Mutating a nanobody against a biotin carboxyl carrier protein

Our target was the biotin carboxyl carrier protein subunit of acetyl-CoA carboxylase from an Actinomycetes bacterium: MPWRLNLPAPAPHPLADPDTALHNQRHTGEHSALTAPMPGTVIRVAVAPGDRVAARQPLVVLEAMKMETPVVAPYEAVVSSVNVAEGDRVAGGTVLVELED

The starting nanobody, numbered sequentially along its chain, was this: QVQLVESGGGLVQPGGSLRLSCAASGFTIRYNIVGWFRQDPGKEREFVAALDALRGTIAYADSVKGRFTISRDNAKNTLYLQMNNPKPEDTAVYYCARGRGFRISGSAEDYDYWGQGTQVTVSS

A model of the two together, with the target as the first chain:
């Protein structure tokens, strides 16, 4: 099987990205968090507690290094809390929104 | 710093048309709620129209539905109000504003930045 010659070097690495590793985990009553991917300023909060959100729906917009970045829901969920307000400065990893099934 | 600058106001005859523009700087319209209010002297600002560019939603005051159209140009970072079939009661100073909050609001207190306004006068 001459598979490695003309193709991008696929990484069949078993340590796939974290989303693949969580693939087998169900969202039955699980609490999860939407976190800031980088330090920045919150410039828009587009959800409230109790809202149902779709996968990839923008929930918060951050500004970092003069670039605006939407932070999106990873999957369909209900917003359990909103931990930030417009104008807040946040560090990378700050919990922005908490989600539940 | 956030700024909003309206233009395009002036005198218009009933049944004509006029397009207002609002150039935004210090933020992008693409991710924000932006809207138009109007004000007669001595009265509170009245909601006209707004769009939530992130959610893709639009709201109009009942008094302007079917006559006015709000739109935007993300590349120019500019908000528009197309005023078709204006009436004398549409005479006012028109303000562009940036909204705060989760969704479009018709209440002026939910808008944190305002332009200087542009006068629209509809002849009677």
């Amino acid at each position: 099987m001459p598979w490695r010659l003309n193709l991008p070097a696929p990484a069949p690495h078993p340590l796939a990205d974290p989303d693949t590793a969580l693939h087998n985990q169900r969202h039955t009553g699980e609490h999860s968090a939407l976190t800031a991917p980088m330090p920045g300023t919150v410039i828009r909060v587009a959800v409230a507690p109790g809202d149902r959100v779709a996968a990839r729906q923008p929930l918060v917009v951050l500004e970092a290094m003069k670039m605006e970045t939407p932070v999106v829901a990873p999957y369909e969920a209900v917003v359990s809390s909103v931990n930030v307000a417009e104008g807040d400065r946040v560090a990378g990893g700050t919990v922005l929104v908490e989600l539940e099934d | 710093q956030v700024q909003l600058v309206e233009s395009g106001g002036g005198l218009v005859q009933p049944g004509g048309s006029l397009r207002l523009s609002c150039a935004a700087s210090g933020f992008t319209i693409r991710y924000n709620i932006v809207g138009w209010f109007r004000q007669d002297p001595g009265k509170e600002r009245e909601f006209v129209a707004a769009l939530d560019a992130l959610r893709g939603t639009i709201a109009y005051a009942d008094s302007v539905k079917g006559r006015f159209t709000i739109s935007r140009d993300n590349a120019k970072n500019t908000l528009y109000l197309q005023m078709n079939n204006p009436k004398p009661e549409d005479t006012a100073v028109y303000y562009c504003a940036r909204g705060r909050g989760f969704r479009i609001s018709g209440s002026a207190e939910d808008y944190d930045y305002w332009g200087q306004g542009t006068q629209v006068t509809v002849s009677s």

Everything said here about contacts and binding came from predicted structures, and nothing was measured.

The first variant put glutamate in place of the binder's Asn32 in CDR1 and tyrosine in place of Leu54 in CDR2. The asparagine had only grazed the target's Ile43 and Arg44, while the leucine lay against its Arg44, Pro58 and Val61. This mutant was predicted to bind far less avidly than the starting design, which remained the incumbent. It had no reliable pose. The added charge or the bulky ring may have fitted badly, but we cannot separate them.

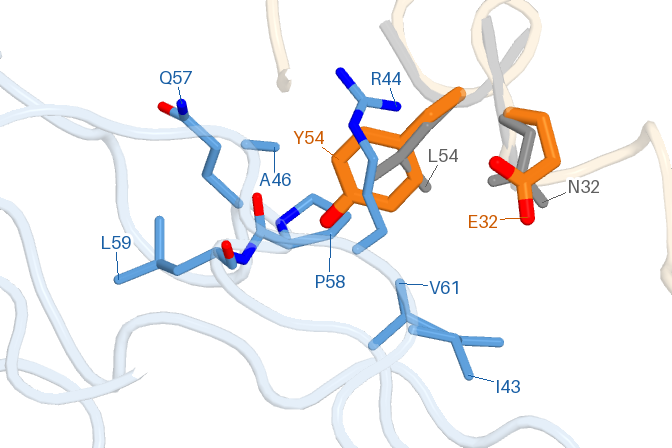
Tyrosine in place of Leu54 and glutamate in place of Asn32, laid onto the earlier pose, with old side chains gray, new ones orange and target residues, including Arg44, Pro58 and Val61, blue. These views use one predicted model apiece and draw its polar contacts as dashes; only those that persist from model to model count as bonds in the text.

Next came phenylalanine in place of Ile33 in CDR1 and leucine in place of Arg55 in CDR2. The isoleucine had rested on target Arg44, and the binder's arginine had hydrogen-bonded to the backbone of target Ala46. With this pair, predicted binding went up, and the variant became the incumbent. The pose shifted, leaving Leu55 against target Ala46 and Phe33 just brushing target Arg44. A nonpolar partner may suit that alanine better than a flexible, charged one, although either mutation could have contributed.

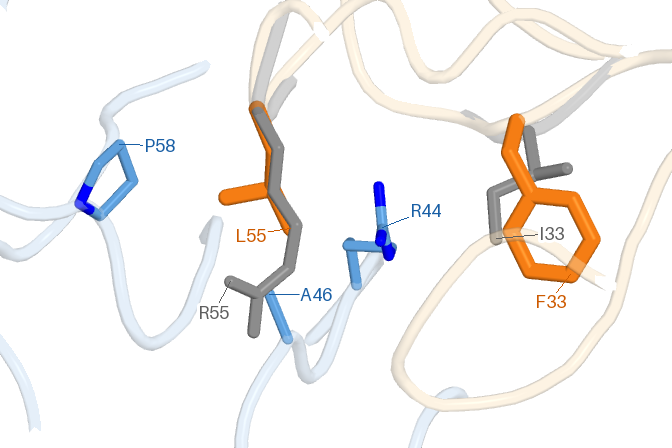
Leucine in place of Arg55 and phenylalanine in place of Ile33, near target Arg44, Ala46 and Pro58, with the old binder laid onto the new pose.

In CDR3, a variant combined valine in place of Phe102 with methionine in place of Ser105. The phenylalanine had made a backbone hydrogen bond to target Arg44 and covered target Val45, Val47 and Ala48; the serine had skimmed target Trp3. According to the structural model, the pair decreased binding, and it was dropped. Val102 touched only target Val47, and Met105 found no steady partner. The lost hydrogen bond may have mattered, but this comparison could not say which mutation was responsible.

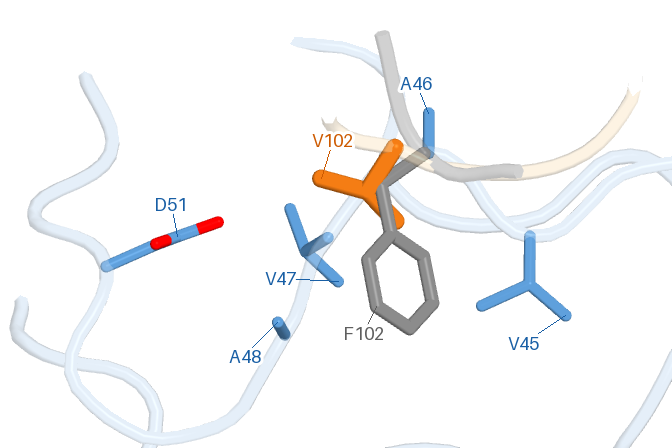
Valine in place of Phe102, beside target Val45, Val47 and Ala48.

Another CDR3 variant had phenylalanine in place of Arg100, which had been in faint contact with target Glu86. After this mutation, the binder showed a large predicted loss in affinity, and the incumbent stayed. No convincing pose emerged. So slight a contact hardly explains the loss, though the arginine may have offered longer-range attraction to the glutamate or supported its own loop.

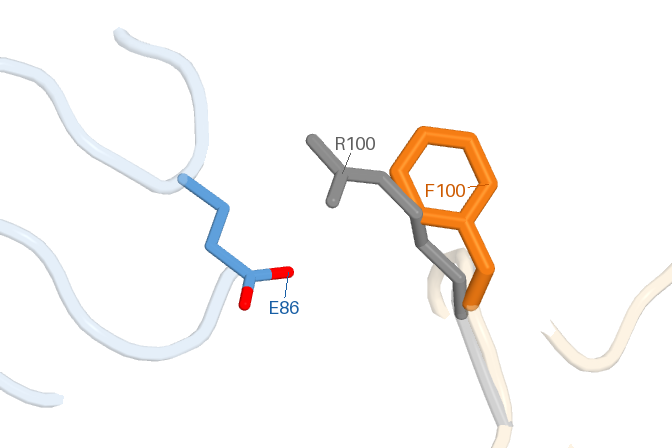
Phenylalanine in place of Arg100, laid onto the earlier pose near target Glu86.

Histidine in place of Phe33 was then tried with aspartate in place of Leu54. The phenylalanine had just reached target Arg44, and the leucine had sat on target Arg44, Pro58 and Val61. Binding dropped steeply, per the model, and neither mutation was kept. The binder could not be placed with confidence. Burying a charge beside proline and valine is probably costly, but the histidine may have hurt too.

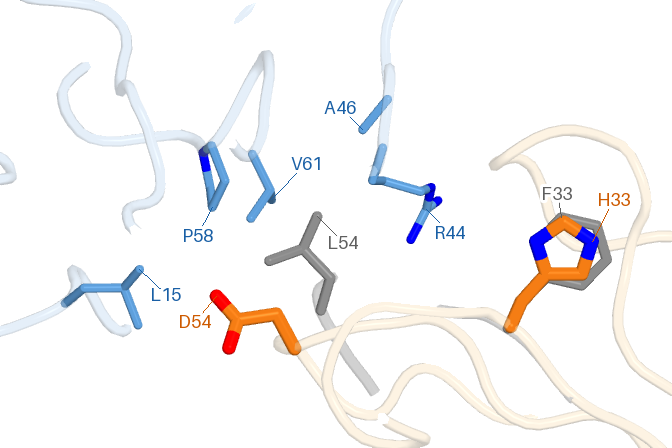
Aspartate in place of Leu54 and histidine in place of Phe33, laid onto the earlier pose near target Arg44, Pro58 and Val61.

Now consider glutamate in place of Asp52, the CDR2 residue that formed a salt bridge with target Arg44. This mutant was expected to bind far less avidly than the incumbent and was set aside, its pose uncertain. Glutamate keeps the charge and adds just one methylene group, so the salt bridge probably depended on reach and geometry.

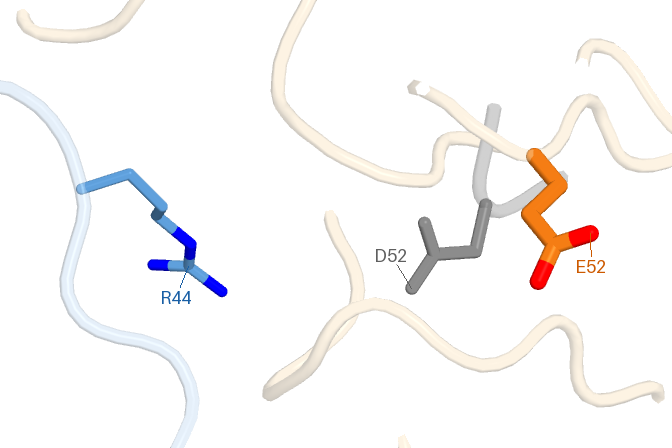
Glutamate in place of Asp52, beside target Arg44.

The next variant carried lysine in place of Arg103 and methionine in place of Ser105, both in CDR3. The arginine had formed a salt bridge with target Asp51, and the serine had lightly touched target Trp3. Here computed binding went down sharply, and the incumbent stood. There was no dependable pose to inspect. Lysine cannot reproduce arginine's flat, two-pronged grip on a carboxylate, which may have mattered, but the methionine could equally have been the cause.

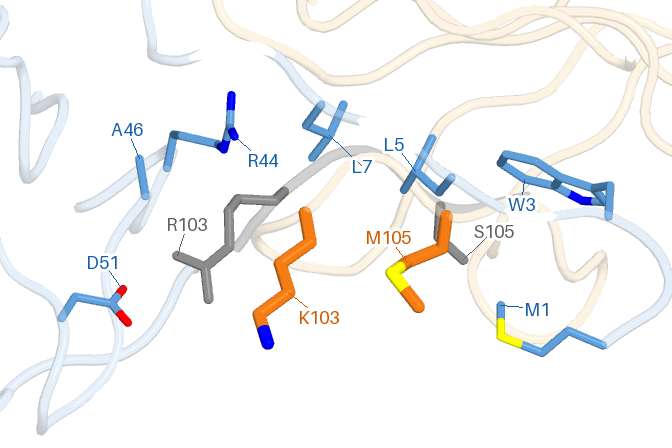
Lysine in place of Arg103 and methionine in place of Ser105, laid onto the earlier pose near target Trp3 and Asp51.

Then came glutamine in place of Leu54 alone, changing the side chain that nestled against target Arg44, Pro58 and Val61. According to the structural model, this greatly decreased binding, so leucine stayed. The variant settled into no clear pose. Glutamine is roughly leucine's size but polar, which suggests that this patch favored a hydrophobic partner. The earlier variants containing tyrosine and aspartate were consistent with a preference for something aliphatic.

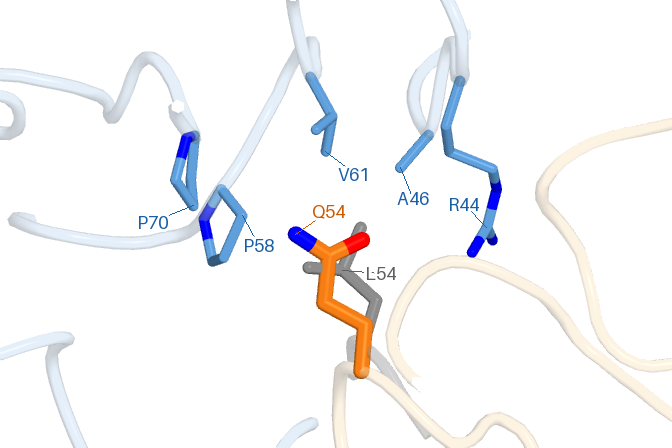
Glutamine in place of Leu54, laid onto the earlier pose near target Arg44, Pro58 and Val61.

Back in CDR3, a variant put aspartate in place of Ser105, whose only contact was a glancing one with target Trp3. After this mutation, predicted affinity fell far below the incumbent's, and the serine was retained. No trustworthy pose was found, and the old contact explains little. Perhaps this part of the loop needed a small, uncharged residue.

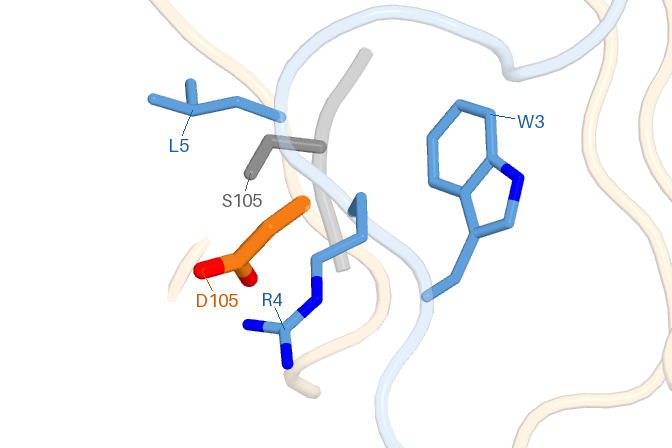
Aspartate in place of Ser105, near target Trp3, Arg4 and Leu5.

Valine in place of Asp52 was tried next, again at the binder's salt bridge to target Arg44. Modelled binding dropped a long way, and the mutation was discarded. The pose was unresolved, but valine cannot form a salt bridge. Taken with the glutamate result, this suggested that the position needed both the negative charge and the short side chain.

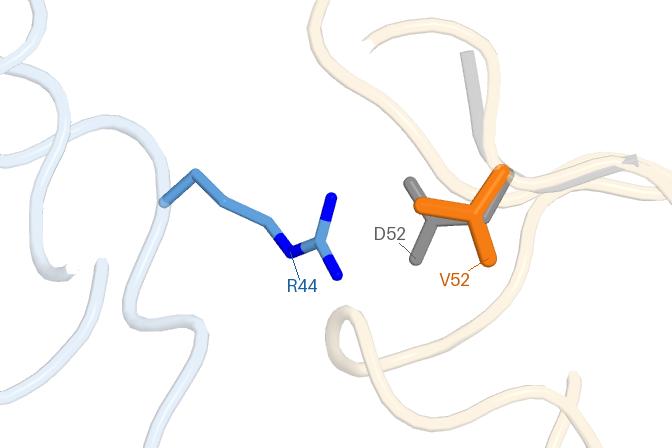
Valine in place of Asp52, laid onto the earlier pose beside target Arg44.

Another variant had arginine in place of Leu55, restoring the starting residue where leucine leaned on target Ala46. This mutant was predicted to bind much less avidly than the incumbent, so Leu55 was carried forward. The arginine version lacked a credible pose. Because position 55 changed alone, we can say that leucine was preferred with Phe33 present, plausibly for its nonpolar fit against the alanine.

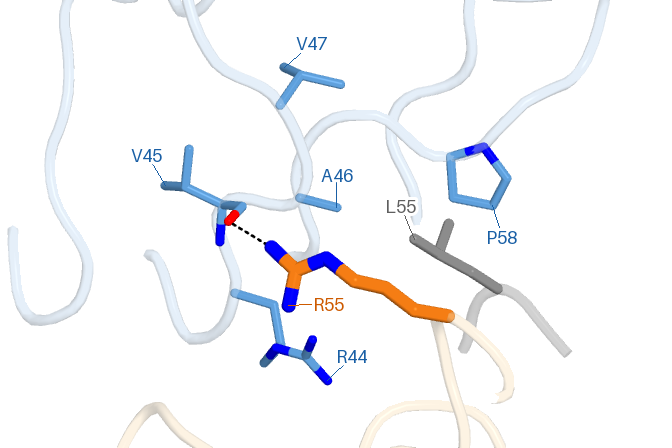
Arginine in place of Leu55, near target Ala46, Val47 and Pro58.

Phenylalanine in place of Tyr31 in CDR1 came together with tyrosine in place of Ala59 in CDR2. Tyr31 had made a backbone hydrogen bond to target Arg44 and lain against target Val61 and Glu68, whereas Ala59 had no consistent target contact. For this pair, predicted binding went down heavily, and both mutations were left behind. Without a reliable pose or separate variants, we cannot tell whether the missing hydroxyl or the new bulk at position 59 was responsible.

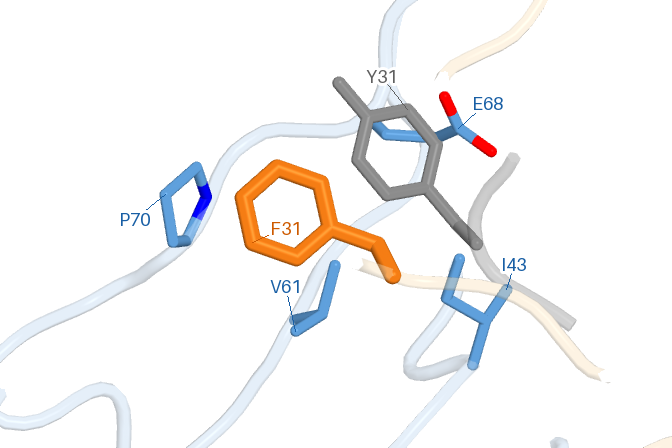
Phenylalanine in place of Tyr31, near target Ile43, Val61, Glu68 and Pro70.

Then valine in place of Phe102 appeared on its own. Recall that the phenylalanine spanned target Val45, Val47 and Ala48 and made a backbone hydrogen bond to target Arg44. According to the structural model, this mutation greatly increased binding, and the variant became the incumbent. In a shifted pose, Val102 kept the hydrogen bond and sat against target Ala46 and Val47. The compact side chain may have let the loop seat more comfortably. Notice that the same mutation had lost against the same incumbent when paired with methionine in place of Ser105, which points to the methionine as the liability in that pair.

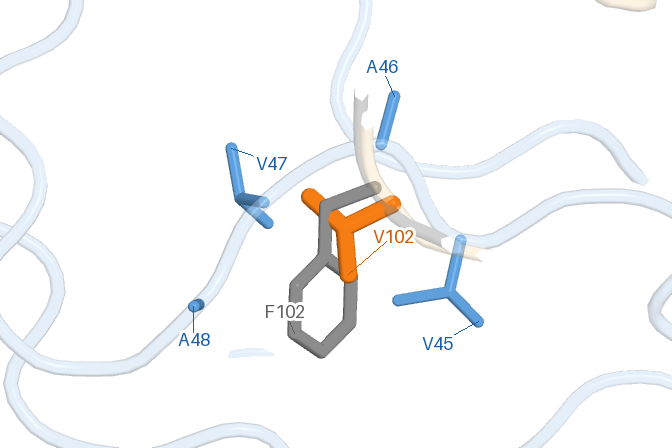
Valine in place of Phe102, beside target Val45, Ala46, Val47 and Ala48.

On that background came isoleucine in place of Tyr31. The tyrosine now touched target Val61, Glu68 and Pro70, alongside its backbone hydrogen bond to target Arg44. After this mutation, the binder showed a predicted gain in affinity and took over as the incumbent. The pose moved again. Ile31 kept the hydrogen bond and fitted against target Ile43, Val61 and Glu68, while the binder's Thr28 gained contact with that same glutamate. A branched aliphatic side chain probably suited the target's isoleucine and valine better than the long ring did.

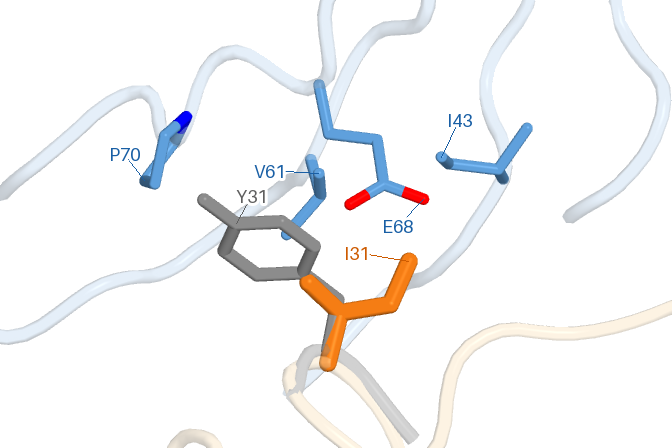
Isoleucine in place of Tyr31, near target Ile43, Val61, Glu68 and Pro70.

Threonine in place of Ile31 was then tried, at the residue resting on target Ile43, Val61 and Glu68 and hydrogen-bonded to target Arg44. Binding held about steady, per the model, and the incumbent kept its isoleucine. Thr31 lost the contact with target Ile43, preserved the others and added a hydrogen bond to target Glu68; the binder's Leu54 also reached target Pro70. These gains may have offset the lost packing, and both side chains share a compact, beta-branched shape.

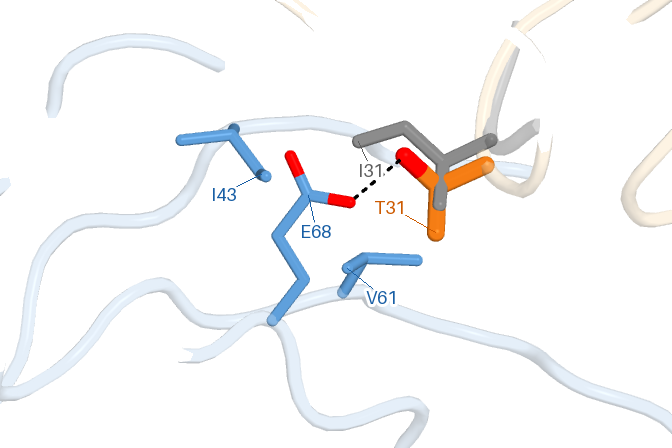
Threonine in place of Ile31, near target Ile43, Val61 and Glu68.

Also in CDR1, a variant put serine in place of Phe33, which made only marginal contact with target Arg44. This mutant was expected to bind far less avidly than the incumbent and was not kept. Ser33 grazed the same arginine, so the contacts did not explain the loss. The ring's bulk may have braced the neighboring binder loops.

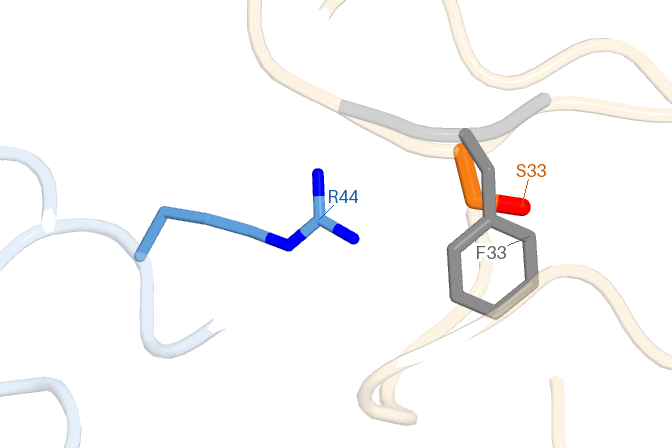
Serine in place of Phe33, beside target Arg44.

The best design overall therefore carried isoleucine in place of Tyr31, phenylalanine in place of Ile33, leucine in place of Arg55 and valine in place of Phe102. It was predicted to bind far better than the starting nanobody, with a confidently modelled interface. Its sequence was this: QVQLVESGGGLVQPGGSLRLSCAASGFTIRINFVGWFRQDPGKEREFVAALDALLGTIAYADSVKGRFTISRDNAKNTLYLQMNNPKPEDTAVYYCARGRGVRISGSAEDYDYWGQGTQVTVSS

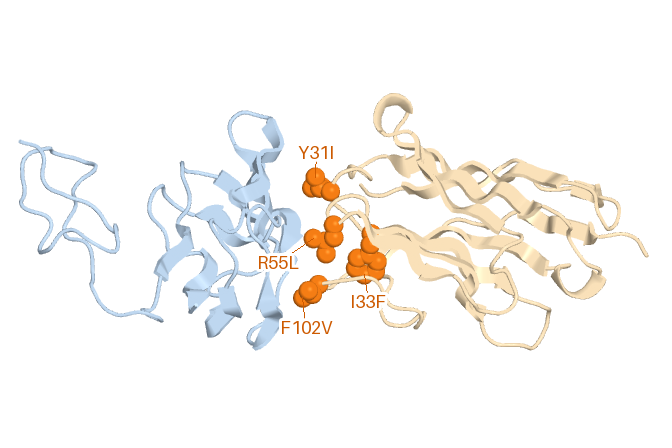
The whole final complex, with the target pale blue, the binder pale orange and the side chains that differ from the start as orange spheres.

So what did this target want from a binder? The predictions favored an interface built around target Arg44, held by a salt bridge from the binder's Asp52 and by backbone hydrogen bonds from positions 31 and 102. Around that center they favored modest, branched hydrophobic side chains: Ile31 on target Ile43 and Val61, Leu54 on target Pro58 and Val61, Leu55 on target Ala46, and Val102 on target Ala46 and Val47. Threonine served about as well at position 31. Polar contacts completed the final interface, with the binder's Arg103 forming a salt bridge to target Asp51, and its Arg30 and Thr28 offering a salt bridge and a hydrogen bond to target Glu68.

The predictions argued against lengthening or neutralizing the binder's Asp52 and against polar or charged residues at 54 and 55, and they preferred branched side chains to the original rings at 31 and 102. They also favored keeping the binder's bulky Phe33, positive Arg100 and small, neutral Ser105. Those residues scarcely met the target, yet a single mutation at each brought a large predicted loss, so a light contact was no sign that a position was free to change.